How does a small protein hold on to a surface where charged side chains crowd around a few nonpolar patches? That is the problem posed by this site on a bacterial methylated-DNA--[protein]-cysteine S-methyltransferase, a DNA repair enzyme. Arginines, a lysine and several acidic residues lie among alanines, glycines and aromatic rings, and a 66-residue minibinder has to accommodate the mixture. All structures and binding changes described here come from computer prediction, with no laboratory measurement.

Target sequence: MTETIRYALGESSLGTFVAATSARGLVAFEFVDTRPAAALALGARFAGAALIDDAAGLRPVLGTLAAVIDNPVADPGLPLDPRGTDYQIRVWEALRSVPAGRTTSYGEIASRLGAPREAREVGEACAANTIAILIPCHRVLKKDGSLSGYRWGFRRKRQLIAREQAAATFQLA

Starting binder: MEPEEDIDPEEFARMYRHISPEELEVIERQQLRDYPDPADRARLRAAFEVVRAENEARRRRRRRRR

The two are predicted to dock like this:
Amino acid sequence: MTETIRYALGESSLGTFVAATSARGLVAFEFVDTRPAAALALGARFAGAALIDDAAGLRPVLGTLAAVIDNPVADPGLPLDPRGTDYQIRVWEALRSVPAGRTTSYGEIASRLGAPREAREVGEACAANTIAILIPCHRVLKKDGSLSGYRWGFRRKRQLIAREQAAATFQLA
Amino acid sequence: MEPEEDIDPEEFARMYRHISPEELEVIERQQLRDYPDPADRARLRAAFEVVRAENEARRRRRRRRR
């Protein structure tokens, strides 16, 4: 049985992105420069799947994700289908509990998972995340507050954090 | 808030250890677009070269171990 993954490119204030869905939900939400780059990344990740370019079918999802990039404090309610090891899934679920406007550290996430010495492994799981923003790996910093690697670049990580903090400050006032 | 960016090749090698060579090229290219300074670009390229070398070495060890 060959799995079908539908994908399409969208435009946002932080650049071009690809969204990909399975029958269960969003399997990828990634910033990419071009359609060939998107196809290459998806093909490497979903080897054996039928990749179908479906801009019309994904139009509502693309609109929702573009809005999330502009206002990441909102929860769009999209079903997610994250693909990873059991450990990666546990890390990504813990990340989803970090609210917009807040940041945390790799060590704090490791402690929440009951494994306080596994900050390095948390970082590896963050880099494996292919669902930007909705699994908020951009909210995780090094203990000293510096930006560590972000799959889609330090600038996007910085901008997302700044947007979330500005929105949270406005709401509190 | 303006946190400092930390391009650390050993951290990158750990973080990207399971990423395919094809995806690594996409990731590197996209990140380079954010770095107009040649020194920063060189640092980023060097970090991804370490990732590729470590991933290749890991792949070779896996074949030898069976």
């Amino acid at each position: 049985m060959t799995e079908t993954i539908r994908y399409a490119l969208g435009e946002s204030s932080l650049g071009t992105f690809v969204a990909a869905t399975s029958a269960r939900g969003l399997v990828a939400f990634e910033f990419v420069d071009t359609r060939p780059a998107a196809a290459l990344a998806l093909g490497a990740r979903f080897a054996g799947a039928a990749l179908i370019d479906d801009a019309a079918g994904l139009r509502p999802v693309l609109g929702t994700l573009a809005a999330v990039i502009d206002n990441p404090v909102a929860d769009p309610g999209l079903p997610l289908d994250p693909r990873g090891t059991d450990y990666q899934i546990r890390v990504w679920e813990a990340l989803r509990s970090v609210p917009a406007g807040r940041t945390t550290s790799y060590g704090e996430i490791a402690s929440r998972l009951g494994a306080p010495r596994e900050a390095r492994e948390v970082g590896e799981a963050c880099a494996a995340n292919t669902i930007a923003i909705l699994i908020p790996c951009h909210r995780v910093l090094k203990k000293d507050g510096s930006l560590s690697g972000y799959r889609w670049g330090f600038r996007r990580k910085r901008q997302l954090i700044a947007r979330e903090q500005a929105a949270a400050t406005f709401q509190l006032a | 808030m303006e946190p400092e960016e930390d391009i650390d090749p050993e951290e990158f090698a750990r973080m990207y250890r399971h990423i395919s060579p094809e995806e690594l090229e996409v990731i590197e290219r996209q990140q380079l677009r954010d770095y107009p300074d040649p020194a920063d670009r060189a640092r980023l390229r060097a970090a991804f070269e370490v990732v590729r070398a470590e991933n290749e070495a890991r792949r070779r060890r896996r074949r030898r171990r069976r």

What does E23N do? Glu23, in the binder's second helix, forms salt bridges with the target's Arg45 and Arg151, rests against Ala41 and lies near the like-charged Glu30.

Prediction: Binding is greatly diminished, and the binder has no reliable placement. Asparagine may be too short to reach the polar partners available to glutamate.

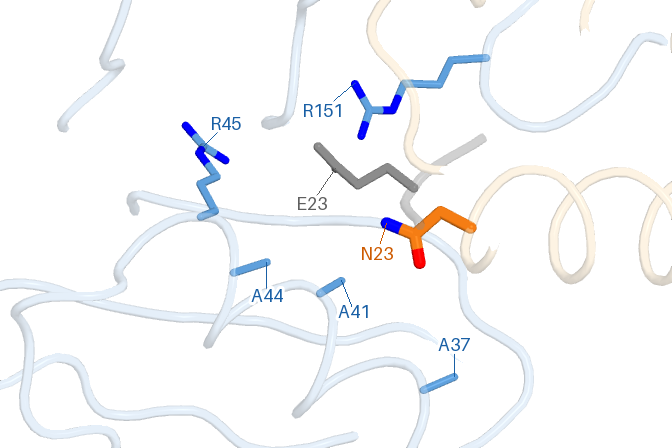
E23N is shown with the target's Ala41, Arg45 and Arg151, with the old side chain gray, the new one orange and target residues blue. Throughout, dashed lines are the polar contacts of just the one model drawn; some don't hold up in repeat predictions, and the text doesn't count them.

How does E23H fare, putting a ring in place of the same glutamate between the target's two arginines?

Prediction: It is expected to diminish binding, again leaving the position of the binder uncertain. Histidine can form hydrogen bonds, but its rigid ring probably cannot present them as a flexible chain does.

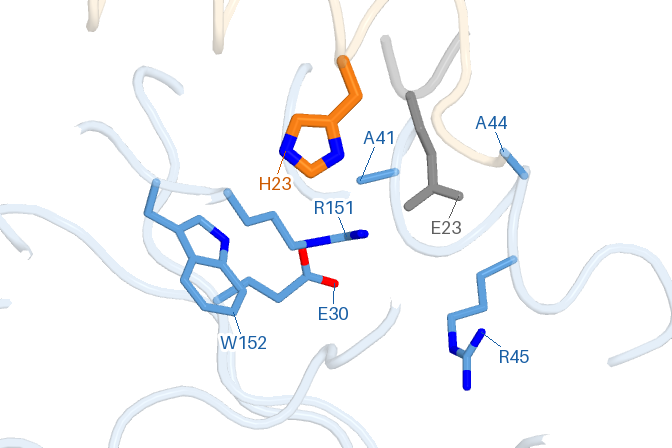
E23H is shown with the target's Glu30, Arg45 and Arg151.

What about R14A? Arg14, in the binder's first helix, lies against the target's Arg120, another positive charge.

Prediction: The substitution is predicted to boost binding. Alanine only grazes the target's Arg120 and Glu124, so the gain likely comes from relieving repulsion, even as a few packing contacts elsewhere come and go. R14A is carried forward.

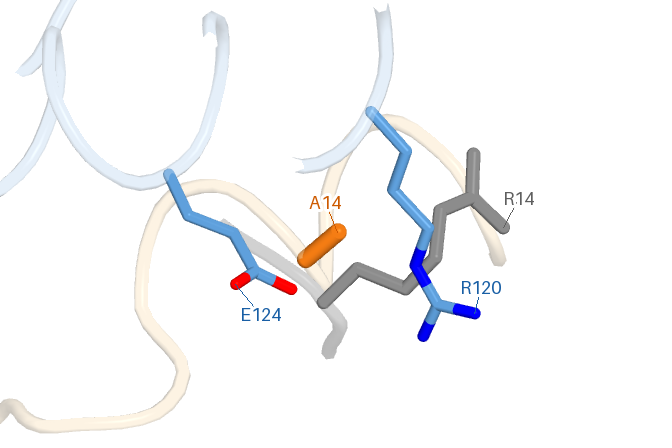
R14A is shown with the target's Arg120 and Glu124.

The next step is I7T. What happens to binding when Ile7, which packs against the target's Phe154 from the binder's opening loop, becomes threonine?

Prediction: The change is predicted to be strongly deleterious. Threonine hardly reaches Phe154, the binder shifts, and its Glu4 and Glu5 lose contacts with the target's Leu147 and Phe154. A smaller, more polar side chain seems to anchor this loop poorly.

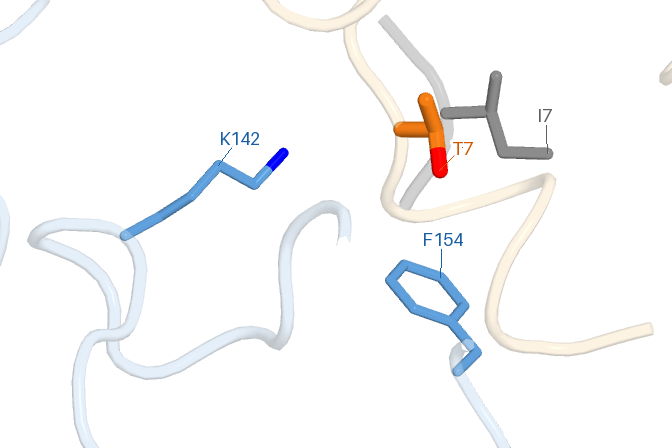
I7T is shown with the target's Lys142 and Phe154.

What follows from V26A? In the best design so far, Val26 of the second helix just brushes the target's Ala37 and Leu40.

Prediction: Modelled binding falls sharply, and no dependable arrangement of the complex emerges. Valine may fill useful space beside this nonpolar patch, though such light contacts do not explain so large a loss.

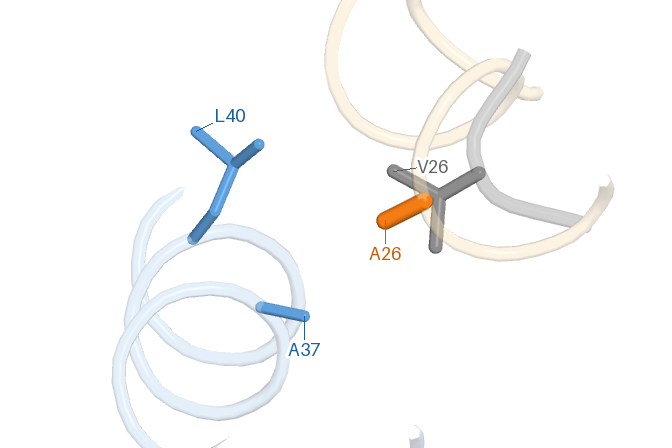
V26A is shown with the target's Ala37 and Leu40.

How does the binder respond to E2K+E22R? Its Glu2, near the start of the chain, lies against the target's Arg158, and Glu22, in the second helix, packs against Leu40.

Prediction: The pair is predicted to diminish binding. Lys2 stays against Arg158, while Arg22 keeps little contact with Leu40. Two charge reversals may be unwelcome on an arginine-rich surface, but their effects cannot be separated.

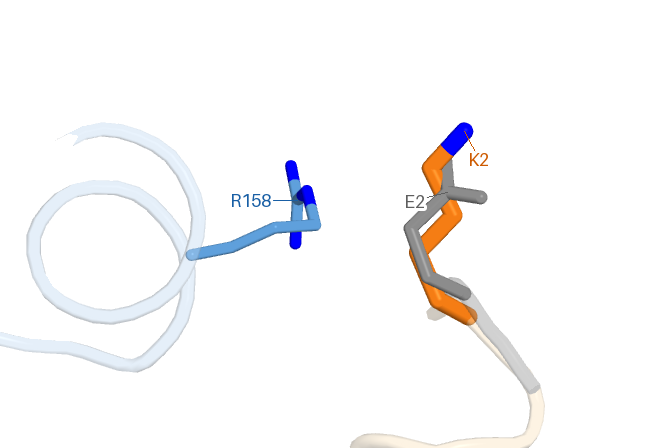
E2K is shown with the target's Arg158.

What comes of two aromatic substitutions, E2Y+E23F? The binder's Glu2 touches the target's Arg158, and Glu23 bridges Arg45 and Arg151.

Prediction: Together they are expected to be highly deleterious, and the binder cannot be placed with confidence. Phenylalanine offers the arginines no hydrogen-bond acceptor, a plausible cause, although the tyrosine may contribute too.

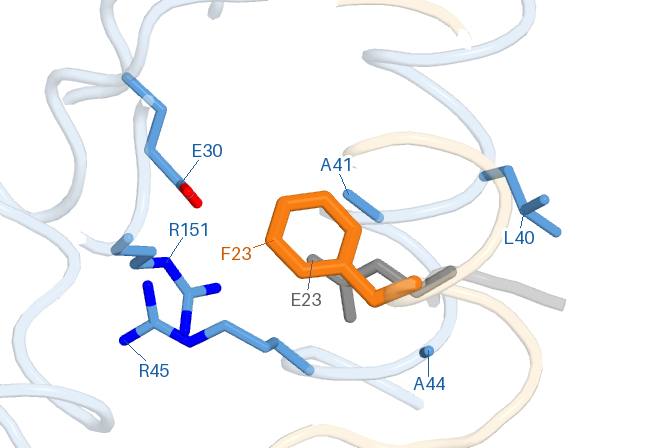
E23F is shown with the target's Glu30, Arg45 and Arg151.

And E23P, at the same binder glutamate that rests on the target's Ala41 between the arginines?

Prediction: It is predicted to diminish binding severely, with no trustworthy structure for the complex. Proline lacks both reach and a polar tip, and it may also distort the helix.

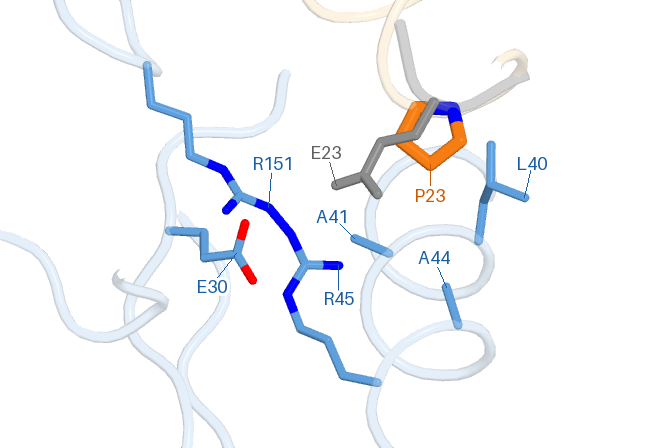
E23P, laid onto the earlier design's pose, is shown with the target's Ala41, Arg45 and Arg151.

What does I27M change? Ile27, one helical turn beyond the binder's Glu23, makes only glancing contact with the target's Arg151.

Prediction: This step is predicted to be beneficial. Methionine packs against Arg151, probably because its unbranched chain can lie along the arginine's hydrocarbon portion. The binder's Met15, Tyr16 and His18 also gain contacts with the target's Gly123, Ala127 and Glu124, respectively, while Glu2, Glu4 and Gln30 lose some. I27M joins R14A in the best design so far.

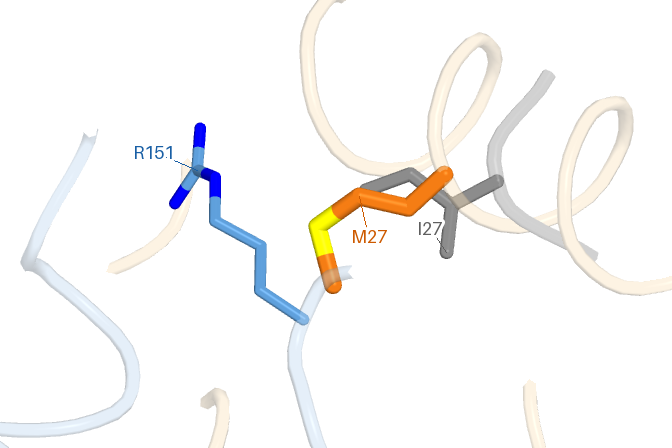
I27M is shown with the target's Arg151.

What is the effect of E4I+D34N? The binder's Glu4 now skims the target's Leu147, while Asp34, in the second helix, packs against Arg155 and hydrogen-bonds to it through the backbone.

Prediction: Computed binding is much diminished, and the binder's placement becomes doubtful. Removing a negative charge beside Arg155 could be costly, but the substitution in the loop could equally be responsible.

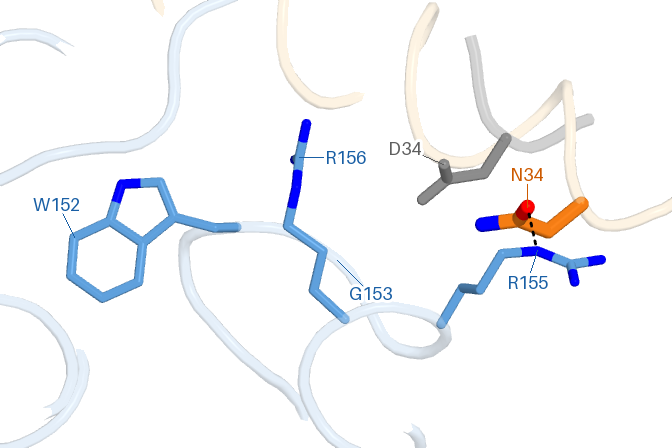
D34N is shown with the target's Gly153, Arg155 and Arg156.

What if that loop glutamate, with its faint contact to the target's Leu147, changes alone through E4W?

Prediction: The substitution is predicted to be strongly deleterious. Tryptophan does pack against the target's Leu147 and Phe154, but the binder's Val26 loses Leu40, and Gln30 loses Arg156 and its hydrogen bond to the backbone of Asp33. Accommodating the large ring may pull the second helix out of place.

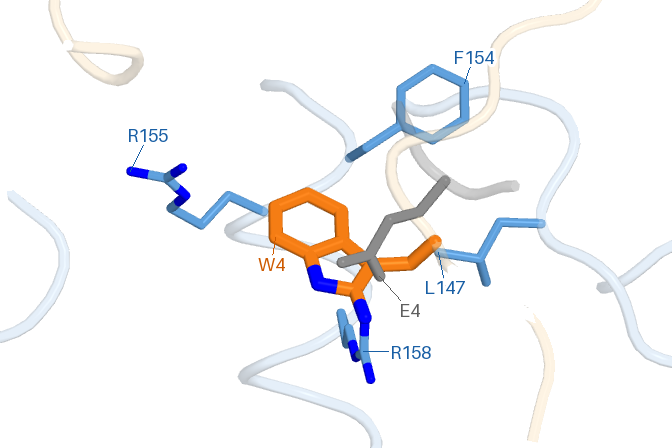
E4W is shown with the target's Leu147 and Phe154.

How does F12Y turn out? It adds a hydroxyl to Phe12, which packs against the target's Phe154 from the first helix.

Prediction: The change is expected to be neutral. Tyrosine has no persistent contact with the target, but new hydrogen bonds from the binder's Glu5 and Gln30 may offset this and other losses. Phe12 is retained.

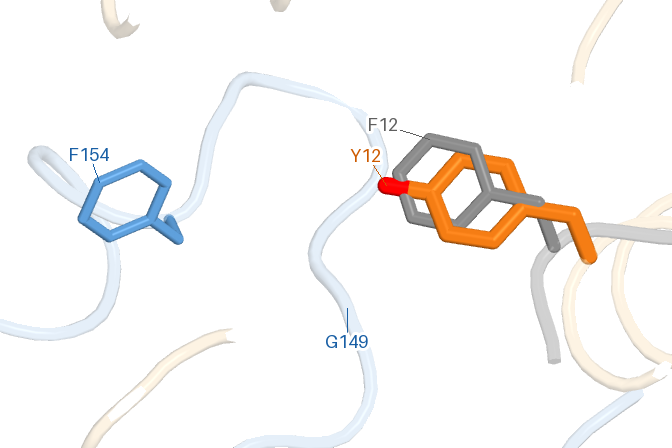
F12Y is shown with the target's Gly149 and Phe154.

Next, what does E22M do where the binder's Glu22 lies across the target's Leu40 and Ala44?

Prediction: It is predicted to diminish binding substantially. Methionine packs only against Leu40, and the binder's Phe12, Val26 and Gln30 lose contacts with the target's Phe154, Ala37 and Arg156. Although glutamate's immediate partners are nonpolar, its charge may suit the wider basic surface.

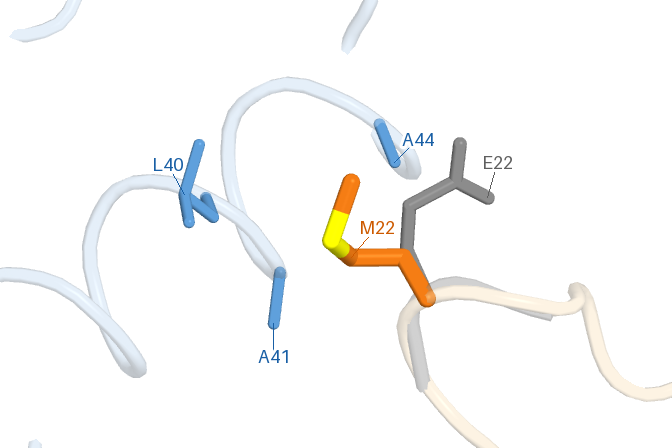
E22M is shown with the target's Leu40, Ala41 and Ala44.

What happens with M27W, replacing the binder's methionine that packs against the target's Arg151?

Prediction: A large loss of binding is expected, and the complex has no convincing arrangement. Tryptophan can stack on arginine, but here its broad, rigid ring probably does not fit a space that accepts isoleucine or methionine.

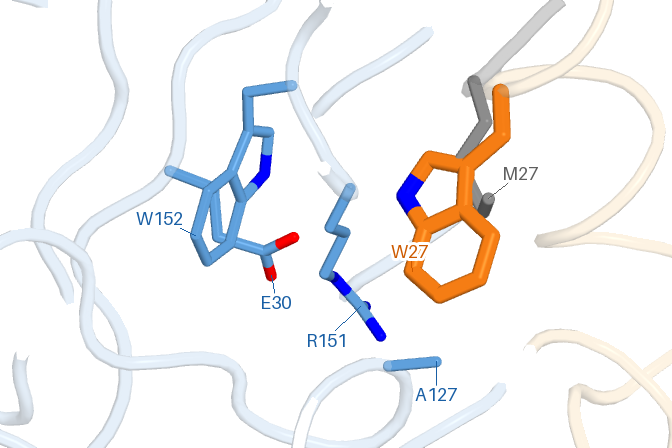
M27W is shown with the target's Arg151 and Trp152.

How does Y16F+Q30D compare with the best design so far? The binder's Tyr16 packs against the target's Ala127 and hydrogen-bonds to the backbone of Tyr150. Its Gln30 touches the target's Phe31, Val32 and Arg156 and hydrogen-bonds to the backbone of Asp33.

Prediction: The pair is predicted to boost binding. Phe16 packs against the target's Ala127, Tyr150 and Arg151, and Asp30 forms a salt bridge with Arg156. Broader ring packing, the new charge pair or both could outweigh the lost hydrogen bonds. Both substitutions are carried forward.

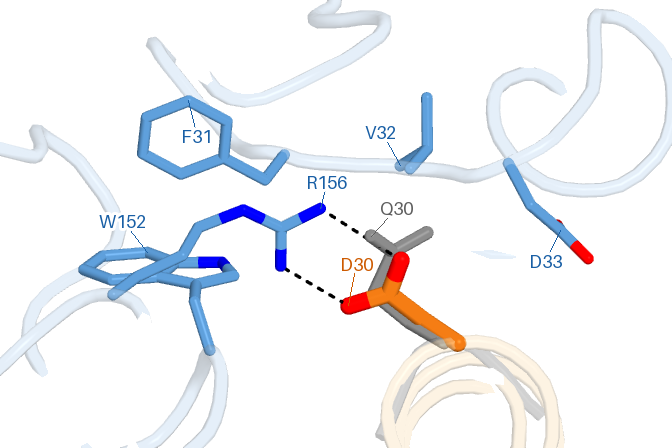
Q30D is shown with the target's Phe31, Val32, Asp33 and Arg156.

What does E23Q do? The binder's Glu23 now packs against the target's Ala41 and Arg45 and forms a salt bridge with Arg151, still close to the target's Glu30.

Prediction: The step is predicted to be neutral, so glutamate stays. Glutamine only brushes the target's Glu30, Ala41 and Arg151, while the binder's opening loop gains contacts and Glu22 loses its packing. Relief of repulsion may balance the lost salt bridge. In this design at least, length and a polar tip seem to matter more than charge.

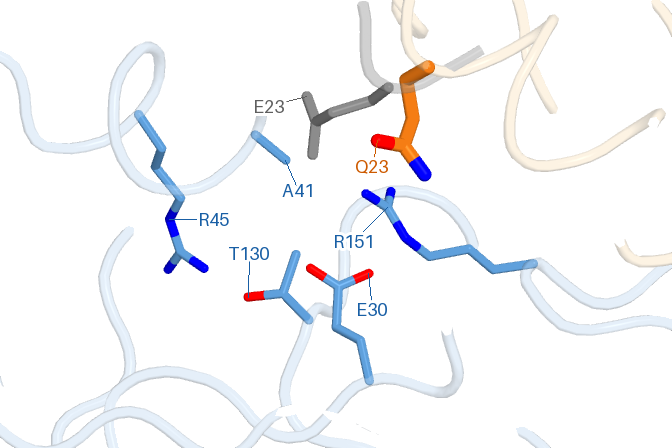
E23Q is shown with the target's Glu30, Ala41 and Arg151.

What about the reverse exchange, Q31E? Gln31, in the second helix, hydrogen-bonds to the backbone of the target's Tyr150 and Arg151 and packs against Gly153.

Prediction: It is predicted to be highly deleterious, leaving the binder without a well-defined position. Glutamine's amide can donate hydrogen bonds to backbone carbonyls, whereas glutamate cannot and would likely press a negative charge against them.

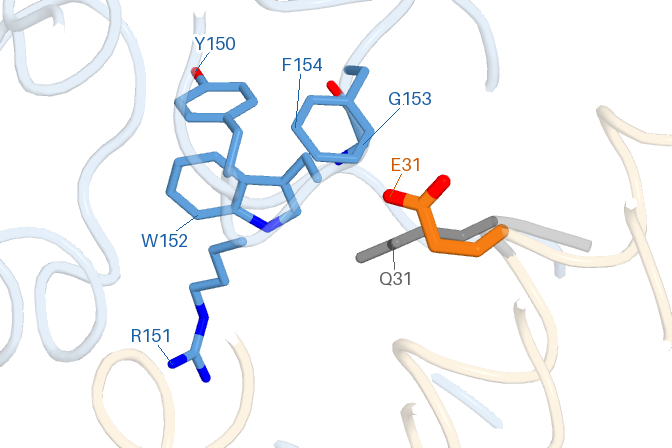
Q31E, laid onto the earlier design's pose, is shown with the target's Tyr150, Arg151 and Gly153.

What results from R29A+E54K? The binder's Arg29, in the second helix, grazes the target's Asp33 and Ala37, and Glu54, in the third, has no lasting contact with the target.

Prediction: Modelled binding is essentially unchanged, and neither substitution is kept. Ala29 lightly touches the target's Asp33 and Lys54 stays clear, consistent with both positions being peripheral.

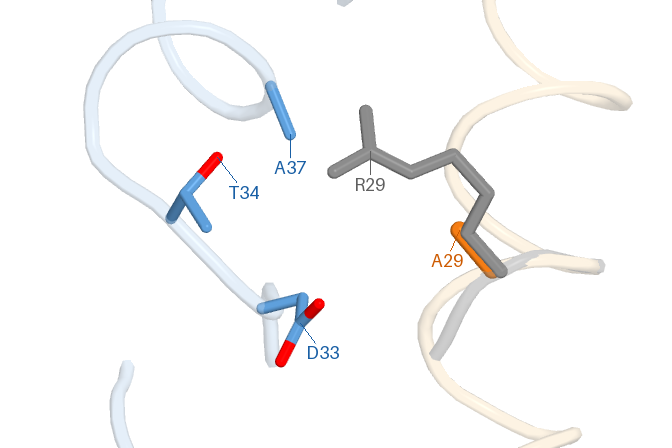
R29A is shown with the target's Asp33, Thr34 and Ala37.

The best design overall carries R14A+Y16F+I27M+Q30D. It is predicted to bind far better than the starting design, and its interface is modelled with confidence.

Final binder: MEPEEDIDPEEFAAMFRHISPEELEVMERDQLRDYPDPADRARLRAAFEVVRAENEARRRRRRRRR

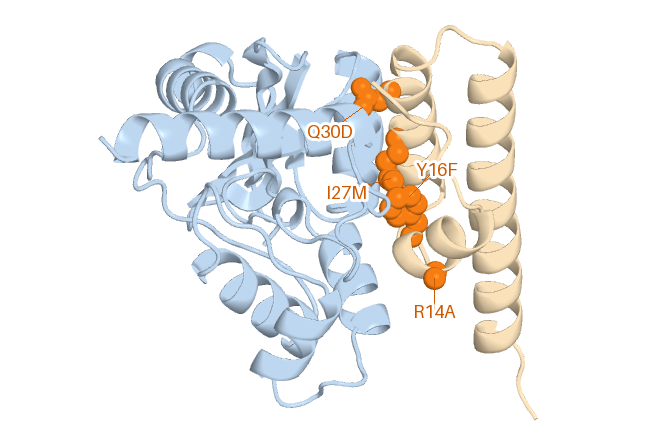
The final complex is shown with the target pale blue, the binder pale orange and the side chains that differ from the start as orange spheres.

What, then, does this target want from a binder? Along the second helix, the predictions favor a long polar side chain at position 23, glutamate or glutamine, and flexible methionine at 27, both facing the target's Arg151. They favor Gln31 for hydrogen bonds to the target's backbone, and Glu22 and Val26 beside its Leu40. The binder's Asp30 and Asp34 pair with the target's Arg156 and Arg155, though neither was tested alone.

Along the first helix, the favored design has alanine at 14 and packs Phe12, Met15 and Phe16 against the target's Phe154, Gly149 and Ala127. The binder's Glu11 pairs with the target's Lys142, and Arg17 and His18 meet its Glu124. In the opening loop, isoleucine is preferred to threonine at 7.

The predictions argue against arginine beside the target's Arg120 and, on the binder, against short or ring-shaped side chains at 23, alanine at 26, glutamate at 31, methionine at 22 and tryptophan at 4 or 27. Added nonpolar bulk appears useful only where it fits without disturbing the rest of the interface.